Nanobody variants against a hemerythrin-like protein

The target is a hemerythrin-like domain-containing protein from Pseudomonadota.

Target sequence: MTPIRDYMSGDHRRCDDLFAAVEQSLAQPDPALPAQLFADFCQATLAHFQAEEETLFPAFEQATGIRMGPTQMMRLEHVQMRSLMDEARQALAAGDQDDYLGAAETLLILMQQHNLKEENVLYPMCDEHLAGHAGELLPLLQKTTGSAQS

Starting nanobody binder, numbered sequentially along the chain: QLQLVETGGGLVKPGGSLRLSCVVSGFNVSDAPFAWVRQAPGKELEWVSTIMDLFDFSYYEDSVRGRFTISTDNAKNTLYLQMSSLKPEDTAVYYCARDRRFLGRDPEGFDPWGQGTQVTVSS

Here is the predicted structure of the unmutated complex.
């Protein structure tokens, strides 16, 4: 039973779907649509990072005593992803489609590799070590990630 | 279904080296933490080393740090333990396993056990 993995991986799918919507919007005639959809993607992704950084990762670190391991790597990748999201957002605001596409392609690759590490390794470890705390952790994770849903 | 086959054990003199191999089937060696554990005669199971391949992290029990190296070959779906500077106290049956509890010593925290491979360090 992997309730943390199931919920957080599902939230990755939500963020993936929002990113895909941005890419589909680039072919459509409304020039403001990609910027709005990218803002929605960023809001969802930043809420996901906040749930991890403020709730899930600290709980894992306290339960295991491991602070110089997988959660540290994920926090560093969040910094990289935030930087790429900011570059992409600025490129859309400037109408610079080439810069947007470059930042977005790099972000997609990093996001896919990042999510693989979490879904296959870190989230299952969280379920193993936090099984007795899922009842209190899941509502907090859902609240934080849900703050970005419409 | 996860299946693990350990090989590479044998008799070696103190100060010698061996490389253990663990062929993993039914699961990708990169998709979970994998460990080497050992059991000396009459002793409880002892965790030796764990690798989290996707994170490029390797962890070692204190008595083997600097002497043993855990690694993977993803193309062969194989886990290795390179042992050097071997001592008589390294004598044990060595098993590989998926390490569900990460660095835990509880046998129920390791999935599943192969047959193991005997390492004997003796002059």
């Amino acid at each position: 039973m992997t309730p943390i993995r199931d919920y957080m991986s599902g939230d990755h799918r939500r963020c993936d779907d929002l990113f895909a919507a941005v890419e589909q919007s680039l072919a459509q005639p409304d020039p403001a649509l990609p910027a709005q959809l990218f803002a929605d993607f960023c809001q969802a992704t930043l809420a996901h990072f906040q749930a991890e950084e403020e709730t899930l990762f600290p709980a894992f670190e306290q339960a295991t005593g491991i602070r110089m391991g997988p959660t540290q790597m994920m926090r560093l990748e969040h910094v990289q992803m935030r930087s790429l999201m900011d570059e992409a957002r600025q490129a859309l605001a400037a109408g610079d489609q080439d810069d947007y596409l470059g930042a977005a392609e790099t972000l997609l690759i990093l996001m896919q590799q990042h999510n693989l590490k979490e879904e296959n390794v870190l989230y299952p470890m969280c379920d193993e070590h936090l099984a007795g705390h899922a009842g209190e952790l899941l509502p907090l994770l859902q609240k934080t990630t849900g703050s970005a849903q419409s | 279904q996860l299946q693990l086959v350990e090989t590479g054990g044998g008799l070696v003199k103190p100060g010698g080296s061996l490389r253990l191999s663990c062929v993993v089937s039914g699961f990708n060696v990169s998709d979970a933490p994998f460990a080497w554990v050992r059991q000396a005669p009459g002793k409880e199971l002892e965790w030796v080393s764990t690798i989290m391949d996707l994170f490029d992290f390797s962890y070692y029990e204190d008595s083997v740090r600097g002497r043993f190296t855990i690694s993977t070959d993803n193309a062969k779906n194989t886990l290795y333990l390179q042992m050097s500077s071997l001592k008589p106290e390294d004598t044990a049956v060595y098993y590989c396993a998926r390490d569900r509890r990460f660095l835990g010593r509880d046998p129920e925290g390791f999935d599943p056990w192969g047959q193991g491979t005997q390492v004997t360090v003796s002059s």

Nothing here is measured in a laboratory: every structure and every outcome is a computed prediction.

Trial 1. The starting binder, which serves as the first template, receives L54V, F55Y and F102W, and the modelled interface deteriorates sharply. In the template's CDR2 loop, L54 lies against target L116 and K117, while F55 sits among target P70, M73, M74, K117 and V121. In CDR3, F102 rests on target I66 and M125. The variant cannot be placed reliably on the target. A shorter side chain, an added hydroxyl or a larger ring could each disturb these mostly nonpolar contacts, and the trial does not separate them.

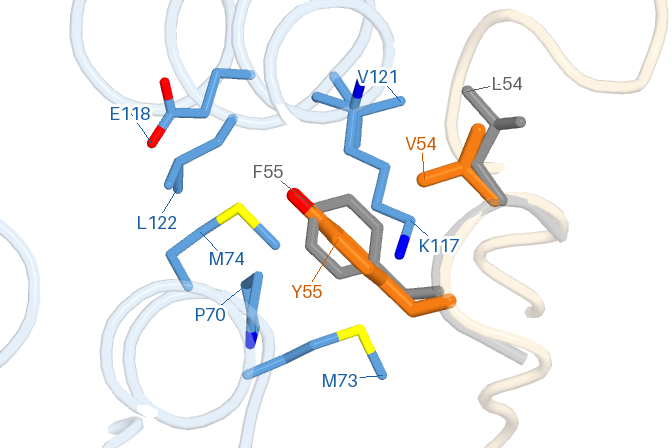
F55Y and L54V laid onto the template's pose near target P70, M73, M74, K117 and V121, with old side chains gray, new ones orange and target residues blue. Dashes in these pictures mark polar contacts in a single prediction; a bond that most other predictions lack is treated as absent in the text.

Trial 2. With L54I alone, the binder underperforms the template in silico. Leucine meets target L116 and K117, whereas the isoleucine variant has no dependable binding geometry. Isoleucine is just as large and similarly hydrophobic, but it branches closer to the backbone. That shape may fit poorly among this template's side chains, although there are no new contacts to confirm it.

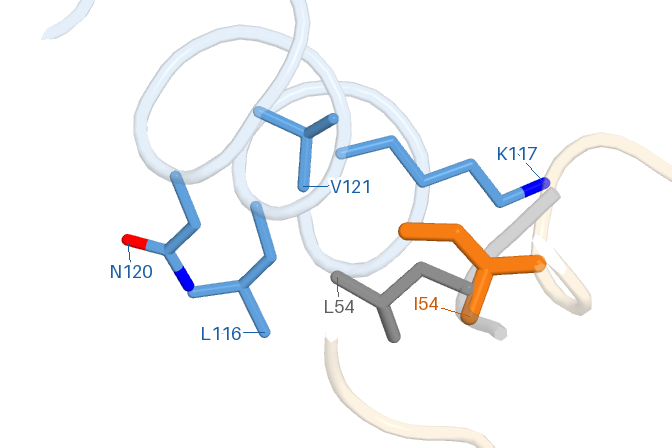
L54I beside target L116, K117, N120 and V121.

Trial 3. L103G, in CDR3, leaves the modelled interaction about as strong as before. The leucine has no stable contact with the target, and the glycine only grazes target H129. Nearby, binder F102 exchanges target I66 for P124, binder R100 loses its salt bridge to target E128, and binder R101 loses a backbone hydrogen bond to target H129. The loop seems able to rearrange at little net cost. The template is kept.

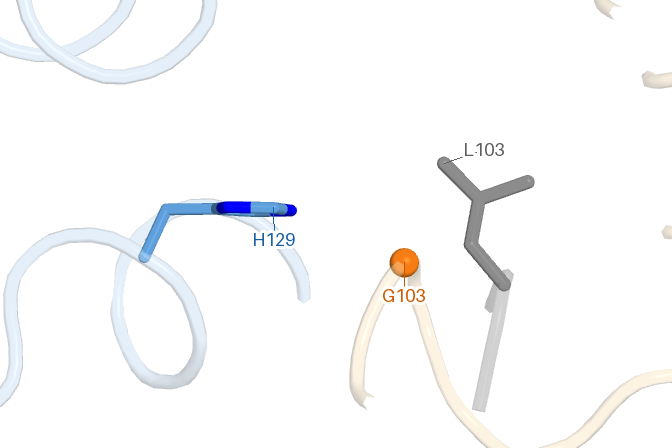
L103G near target H129, with the earlier binder laid onto the new pose.

Trial 4. M52Y makes the modelled interaction much weaker. The methionine, in CDR2, lies against target P70 and M125, and with tyrosine the binder's placement becomes uncertain. A rigid, hydroxyl-bearing ring is probably a poor match for a nonpolar space that accepts a flexible chain.

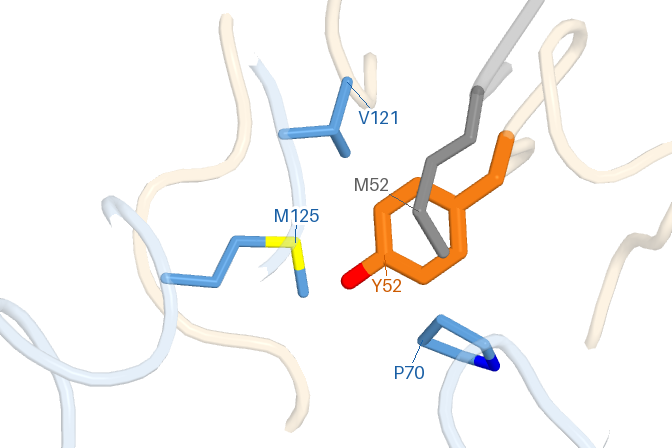
M52Y with target P70, V121 and M125.

Trial 5. After F102I, the modelled interface deteriorates. Phenylalanine covers target I66 and M125, while the isoleucine variant yields no trustworthy complex. Since both side chains are nonpolar, the reach or flat face of the ring may matter beyond its hydrophobicity.

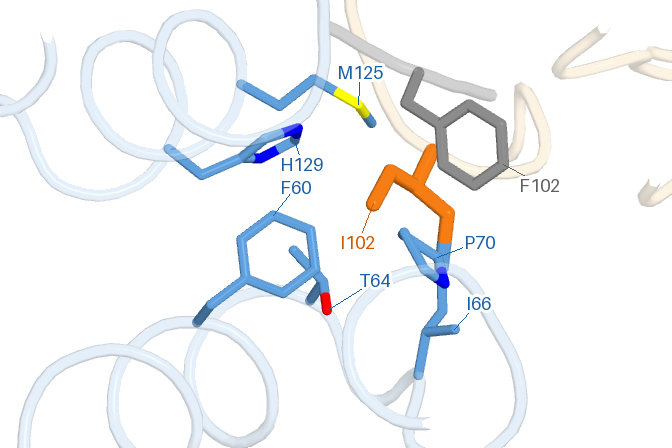
F102I among target F60, T64, I66, P70, M125 and H129.

Trial 6. The L54D variant underperforms in silico. Aspartate might in principle pair with target K117, but no reliable arrangement emerges to support that idea. Leucine's contacts with target L116 and K117 are probably hydrophobic, since lysine carries a long hydrocarbon stem beneath its charge, and a short carboxylate would replace them poorly.

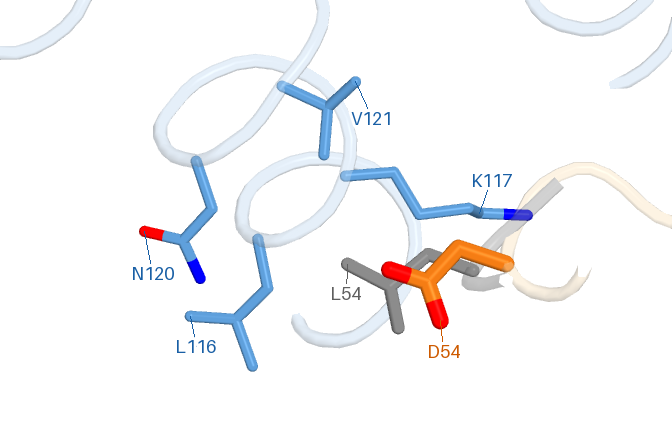
L54D next to target L116, K117, N120 and V121.

Trial 7. D31N, A32V and L54H are made together, and the modelled interaction gets far weaker. In the template's CDR1, D31 lies against target N120 and hydrogen-bonds to it, and A32 brushes target V121. Binder L54 meets the same helical stretch at target L116 and K117. The variant's position is unresolved, so the cost could lie in the lost charge, the bulkier valine, the polar histidine or their combination.

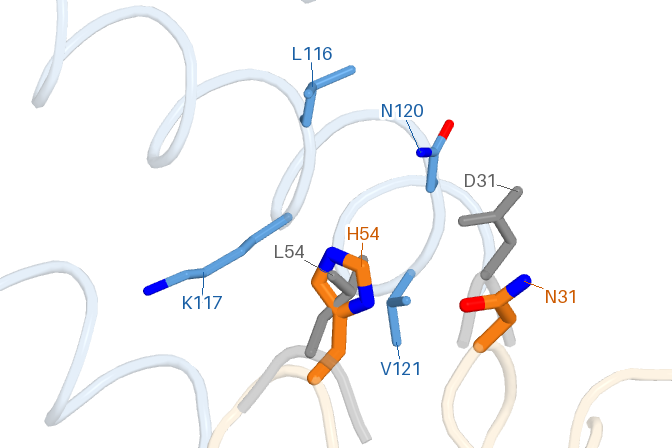
L54H and D31N with target L116, K117, N120 and V121.

Trial 8. Combining D31M, M52L and L103G improves the modelled interface. Binder M31 gives up the aspartate's hydrogen bond to target N120 and leans on target L116 instead. Binder L52 keeps the methionine's contacts with target P70 and M125 and adds V121, while the salt bridge from binder R100 to target E128 is lost. Binder G103 has no lasting partner. Because L103G alone is neutral in trial 3, added nonpolar contact at 31 or 52 is a plausible cause, but neither change is isolated. This variant becomes the template.

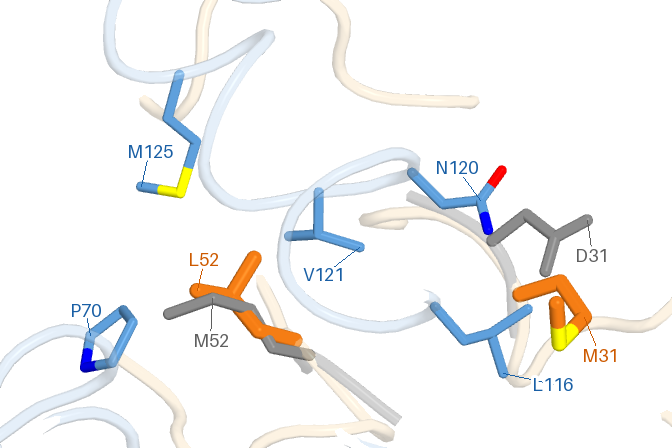
M52L and D31M with target P70, L116, N120, V121 and M125.

Trial 9. With L52D, F57W and F102L, the binder falls far below the new template in silico. Beforehand, binder L52 touches target P70, V121 and M125; binder F57, in CDR2, touches target I66, G69 and P70; and binder F102 touches target P124 and M125. Afterward, no credible placement remains. Burying a charge at 52 is likely to be costly, though enlarging one ring and removing another may also contribute.

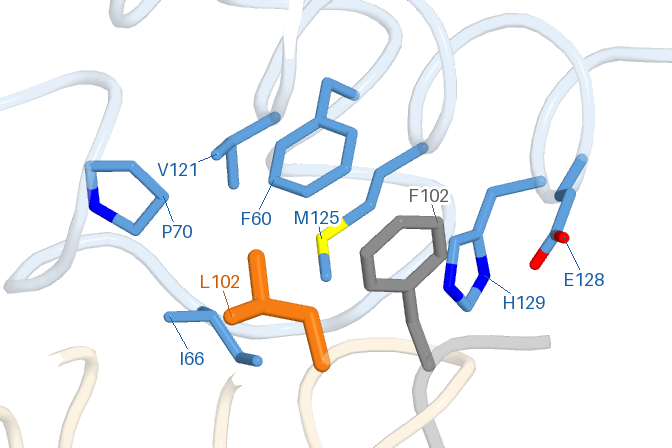
F102L with target residues including F60, I66, P70, V121 and M125.

Trial 10. S58A, R101H and D106S together weaken the modelled interaction. Binder positions 58 in CDR2 and 106 in CDR3 have no persistent target contact before or after. Binder H101 stays against target E128, with a hydrogen bond in place of the arginine's salt bridge, and binder P33 in CDR1 loses contact with target V121. The contacts do not identify which change is responsible.

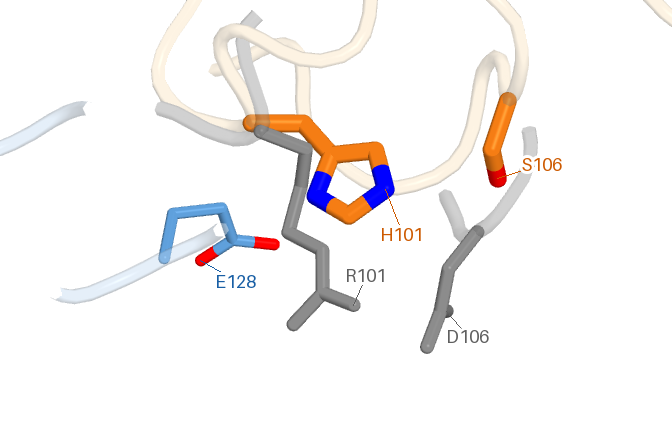
R101H and D106S with target E128.

Trial 11. F102N causes the modelled interface to deteriorate. The ring's contacts with target P124 and M125 give way to glancing ones between asparagine and target E128 and H129. Binder G103 gains a backbone hydrogen bond to target H129, and binder P33 again parts from target V121. As in trial 5, the aromatic ring seems hard to replace, and a new hydrogen bond nearby does not make up for it.

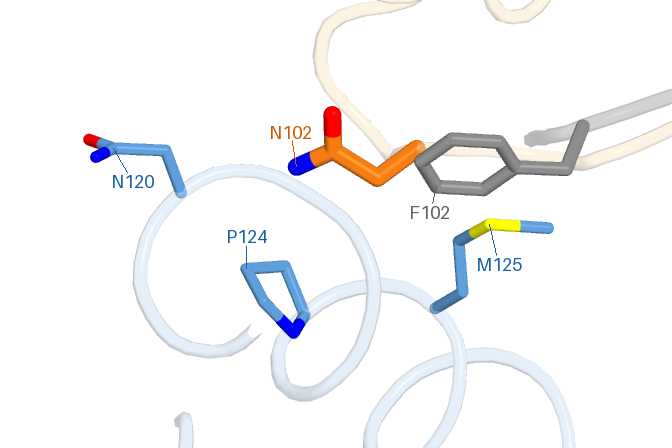
F102N with target N120, P124 and M125, the earlier binder overlaid on the new pose.

Trial 12. R101H on its own performs on a par with the template in silico. The salt bridge to target E128 disappears and the histidine merely skims target H129, so that charge pair appears dispensable. The decline in trial 10 therefore probably involves S58A, D106S or the changes in combination, perhaps through loop shape. The template retains R101.

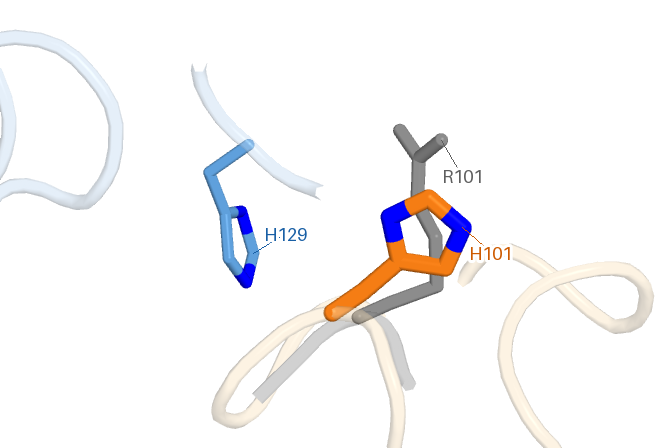
R101H near target H129, with the earlier binder laid onto the new pose.

Trial 13. With R100L, the modelled interface is essentially unchanged in quality. In this template the CDR3 arginine only brushes target E128, and the leucine finds no regular partner. There is apparently little to lose or gain, and the change is not carried forward.

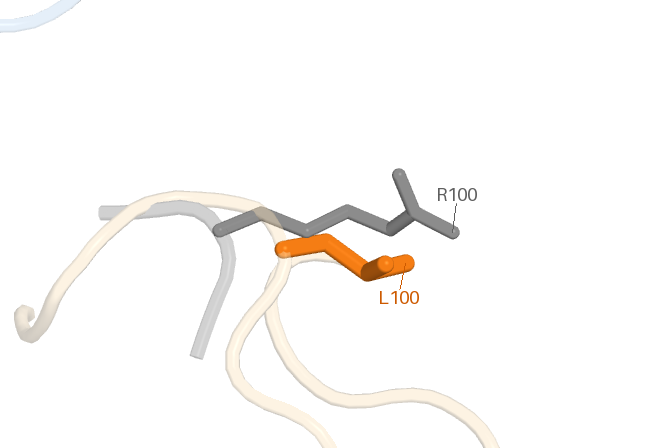
R100L, with no target residue close enough to be drawn.

Trial 14. The modelled interaction gets much weaker with F55L. Phenylalanine nestles among target P70, M73, M74, K117 and V121, linking two helical stretches, and the leucine variant has no well-defined position on the target. Leucine preserves the nonpolar character but probably lacks the breadth and flatness to fill this site.

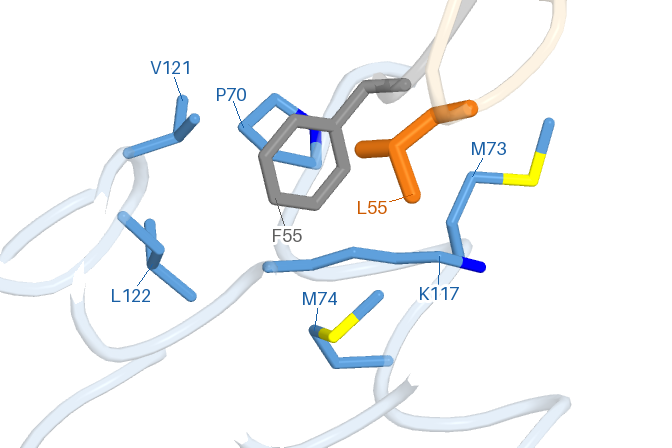
F55L among target P70, M73, M74, K117, V121 and L122.

Trial 15. R101S makes no appreciable difference in silico. Serine gives up the arginine's close contact and salt bridge with target E128, keeping only a marginal touch. Together with trial 12, this suggests that neither length nor positive charge is needed at binder position 101. The template stays as it is.

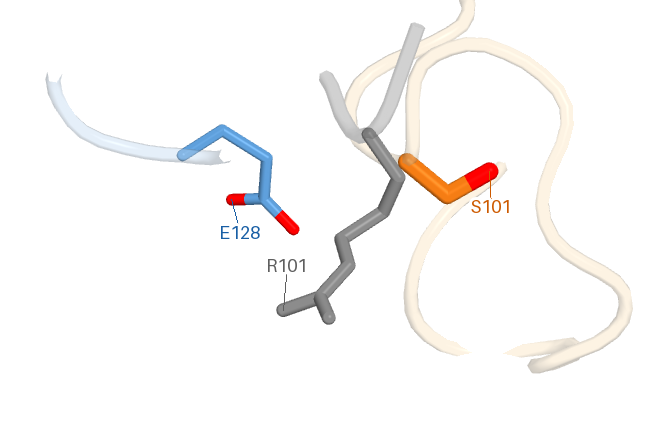
R101S beside target E128.

Trial 16. When F55Y is made alone, the modelled interface deteriorates severely. Only a hydroxyl is added to the ring that sits among target P70, M73, M74, K117 and V121, yet the binder can no longer be placed with certainty. The site may offer neither room nor a hydrogen-bond partner for that group. This change could also account for much of the loss in trial 1, although the template there differs.

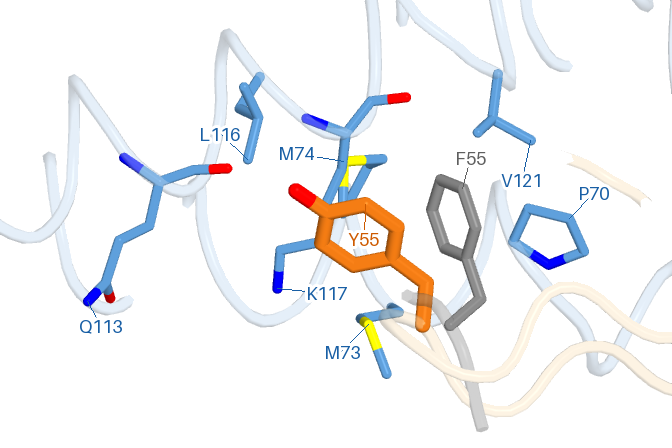
F55Y laid onto the template's pose, near target P70, M73, M74, K117 and V121.

Trial 17. L54I, now made on the template from trial 8, outperforms it by a wide margin in silico. The side chain keeps target K117 and trades target L116 for V121. Binder F57 shifts from target P70 to M68, and binder F102 gains target P70, while binder M31 and P33 lose target L116 and V121, respectively. The same change is unfavorable in trial 2, and the two backgrounds differ only by D31M, M52L and L103G. One or more of these presumably lets the branched isoleucine settle against V121 as the neighboring rings adjust. The variant becomes the template.

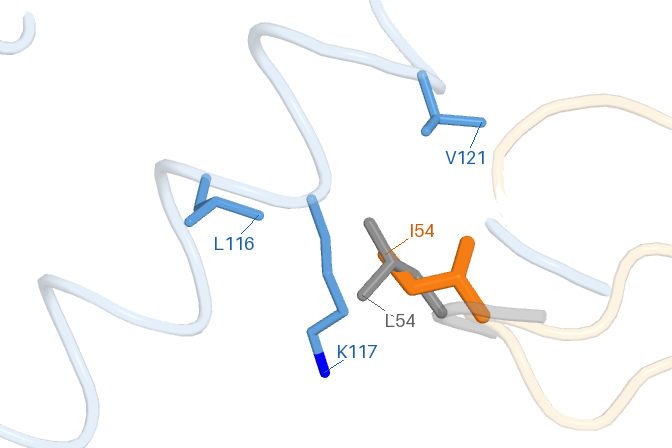
L54I with target L116, K117 and V121.

Trial 18. With D56Y, in CDR2, the modelled interaction gets stronger. Aspartate scarcely reaches target M73, whereas tyrosine lies against it. Aromatic rings associate favorably with methionine, so the change plausibly extends the nonpolar contact beside binder F55. It is carried forward.

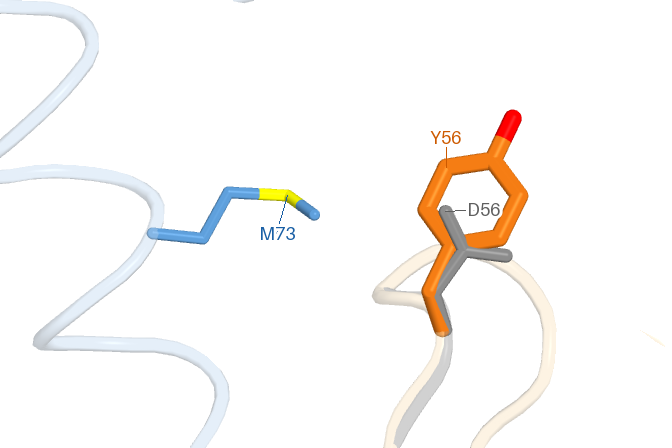
D56Y beside target M73.

The best design overall comes from trial 18 and carries D31M, M52L, L54I, D56Y and L103G. It far outperforms the starting binder in silico, and its interface is predicted with confidence.

Final sequence: QLQLVETGGGLVKPGGSLRLSCVVSGFNVSMAPFAWVRQAPGKELEWVSTILDIFYFSYYEDSVRGRFTISTDNAKNTLYLQMSSLKPEDTAVYYCARDRRFGGRDPEGFDPWGQGTQVTVSS

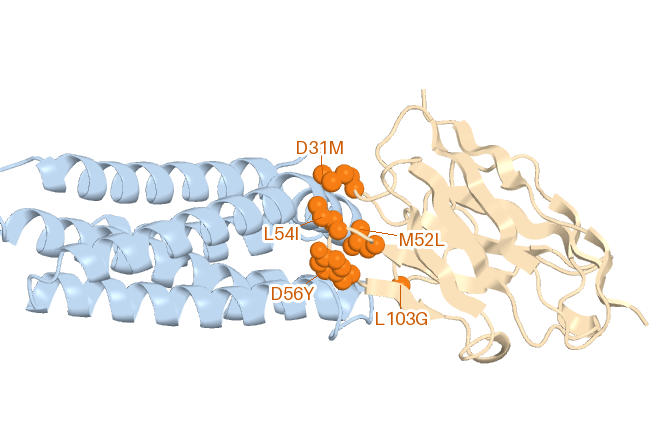
The whole final complex, with the target pale blue, the binder pale orange and the side chains that differ from the start as orange spheres.

The predictions favor a binder that covers this largely helical, methionine-rich surface with closely fitted nonpolar side chains, chiefly from CDR2. Phenylalanine is preferred at binder position 55, where it meets target P70, M73, M74, K117, V121 and L122, and at 102, where it finally meets target F60, T64, I66, P70 and M125. Around target V121, the favored set is binder M31, L52 and I54, with isoleucine helping only in the background that includes M31, L52 and G103. Binder P33 adds contact with target M125. Aromatic rings complete the interface: binder Y56 on target M73, binder F57 on target I66, M68 and G69, and binder Y59 on target I66.

The predictions disfavor leucine or tyrosine at binder position 55, isoleucine or asparagine at 102, tyrosine at 52 and aspartate at 54. They place little value on salt bridges from binder positions 100 and 101 to target E128. Shape appears to count for more than charge pairing on this surface, and the preferred shape at one position can depend on the side chains around it.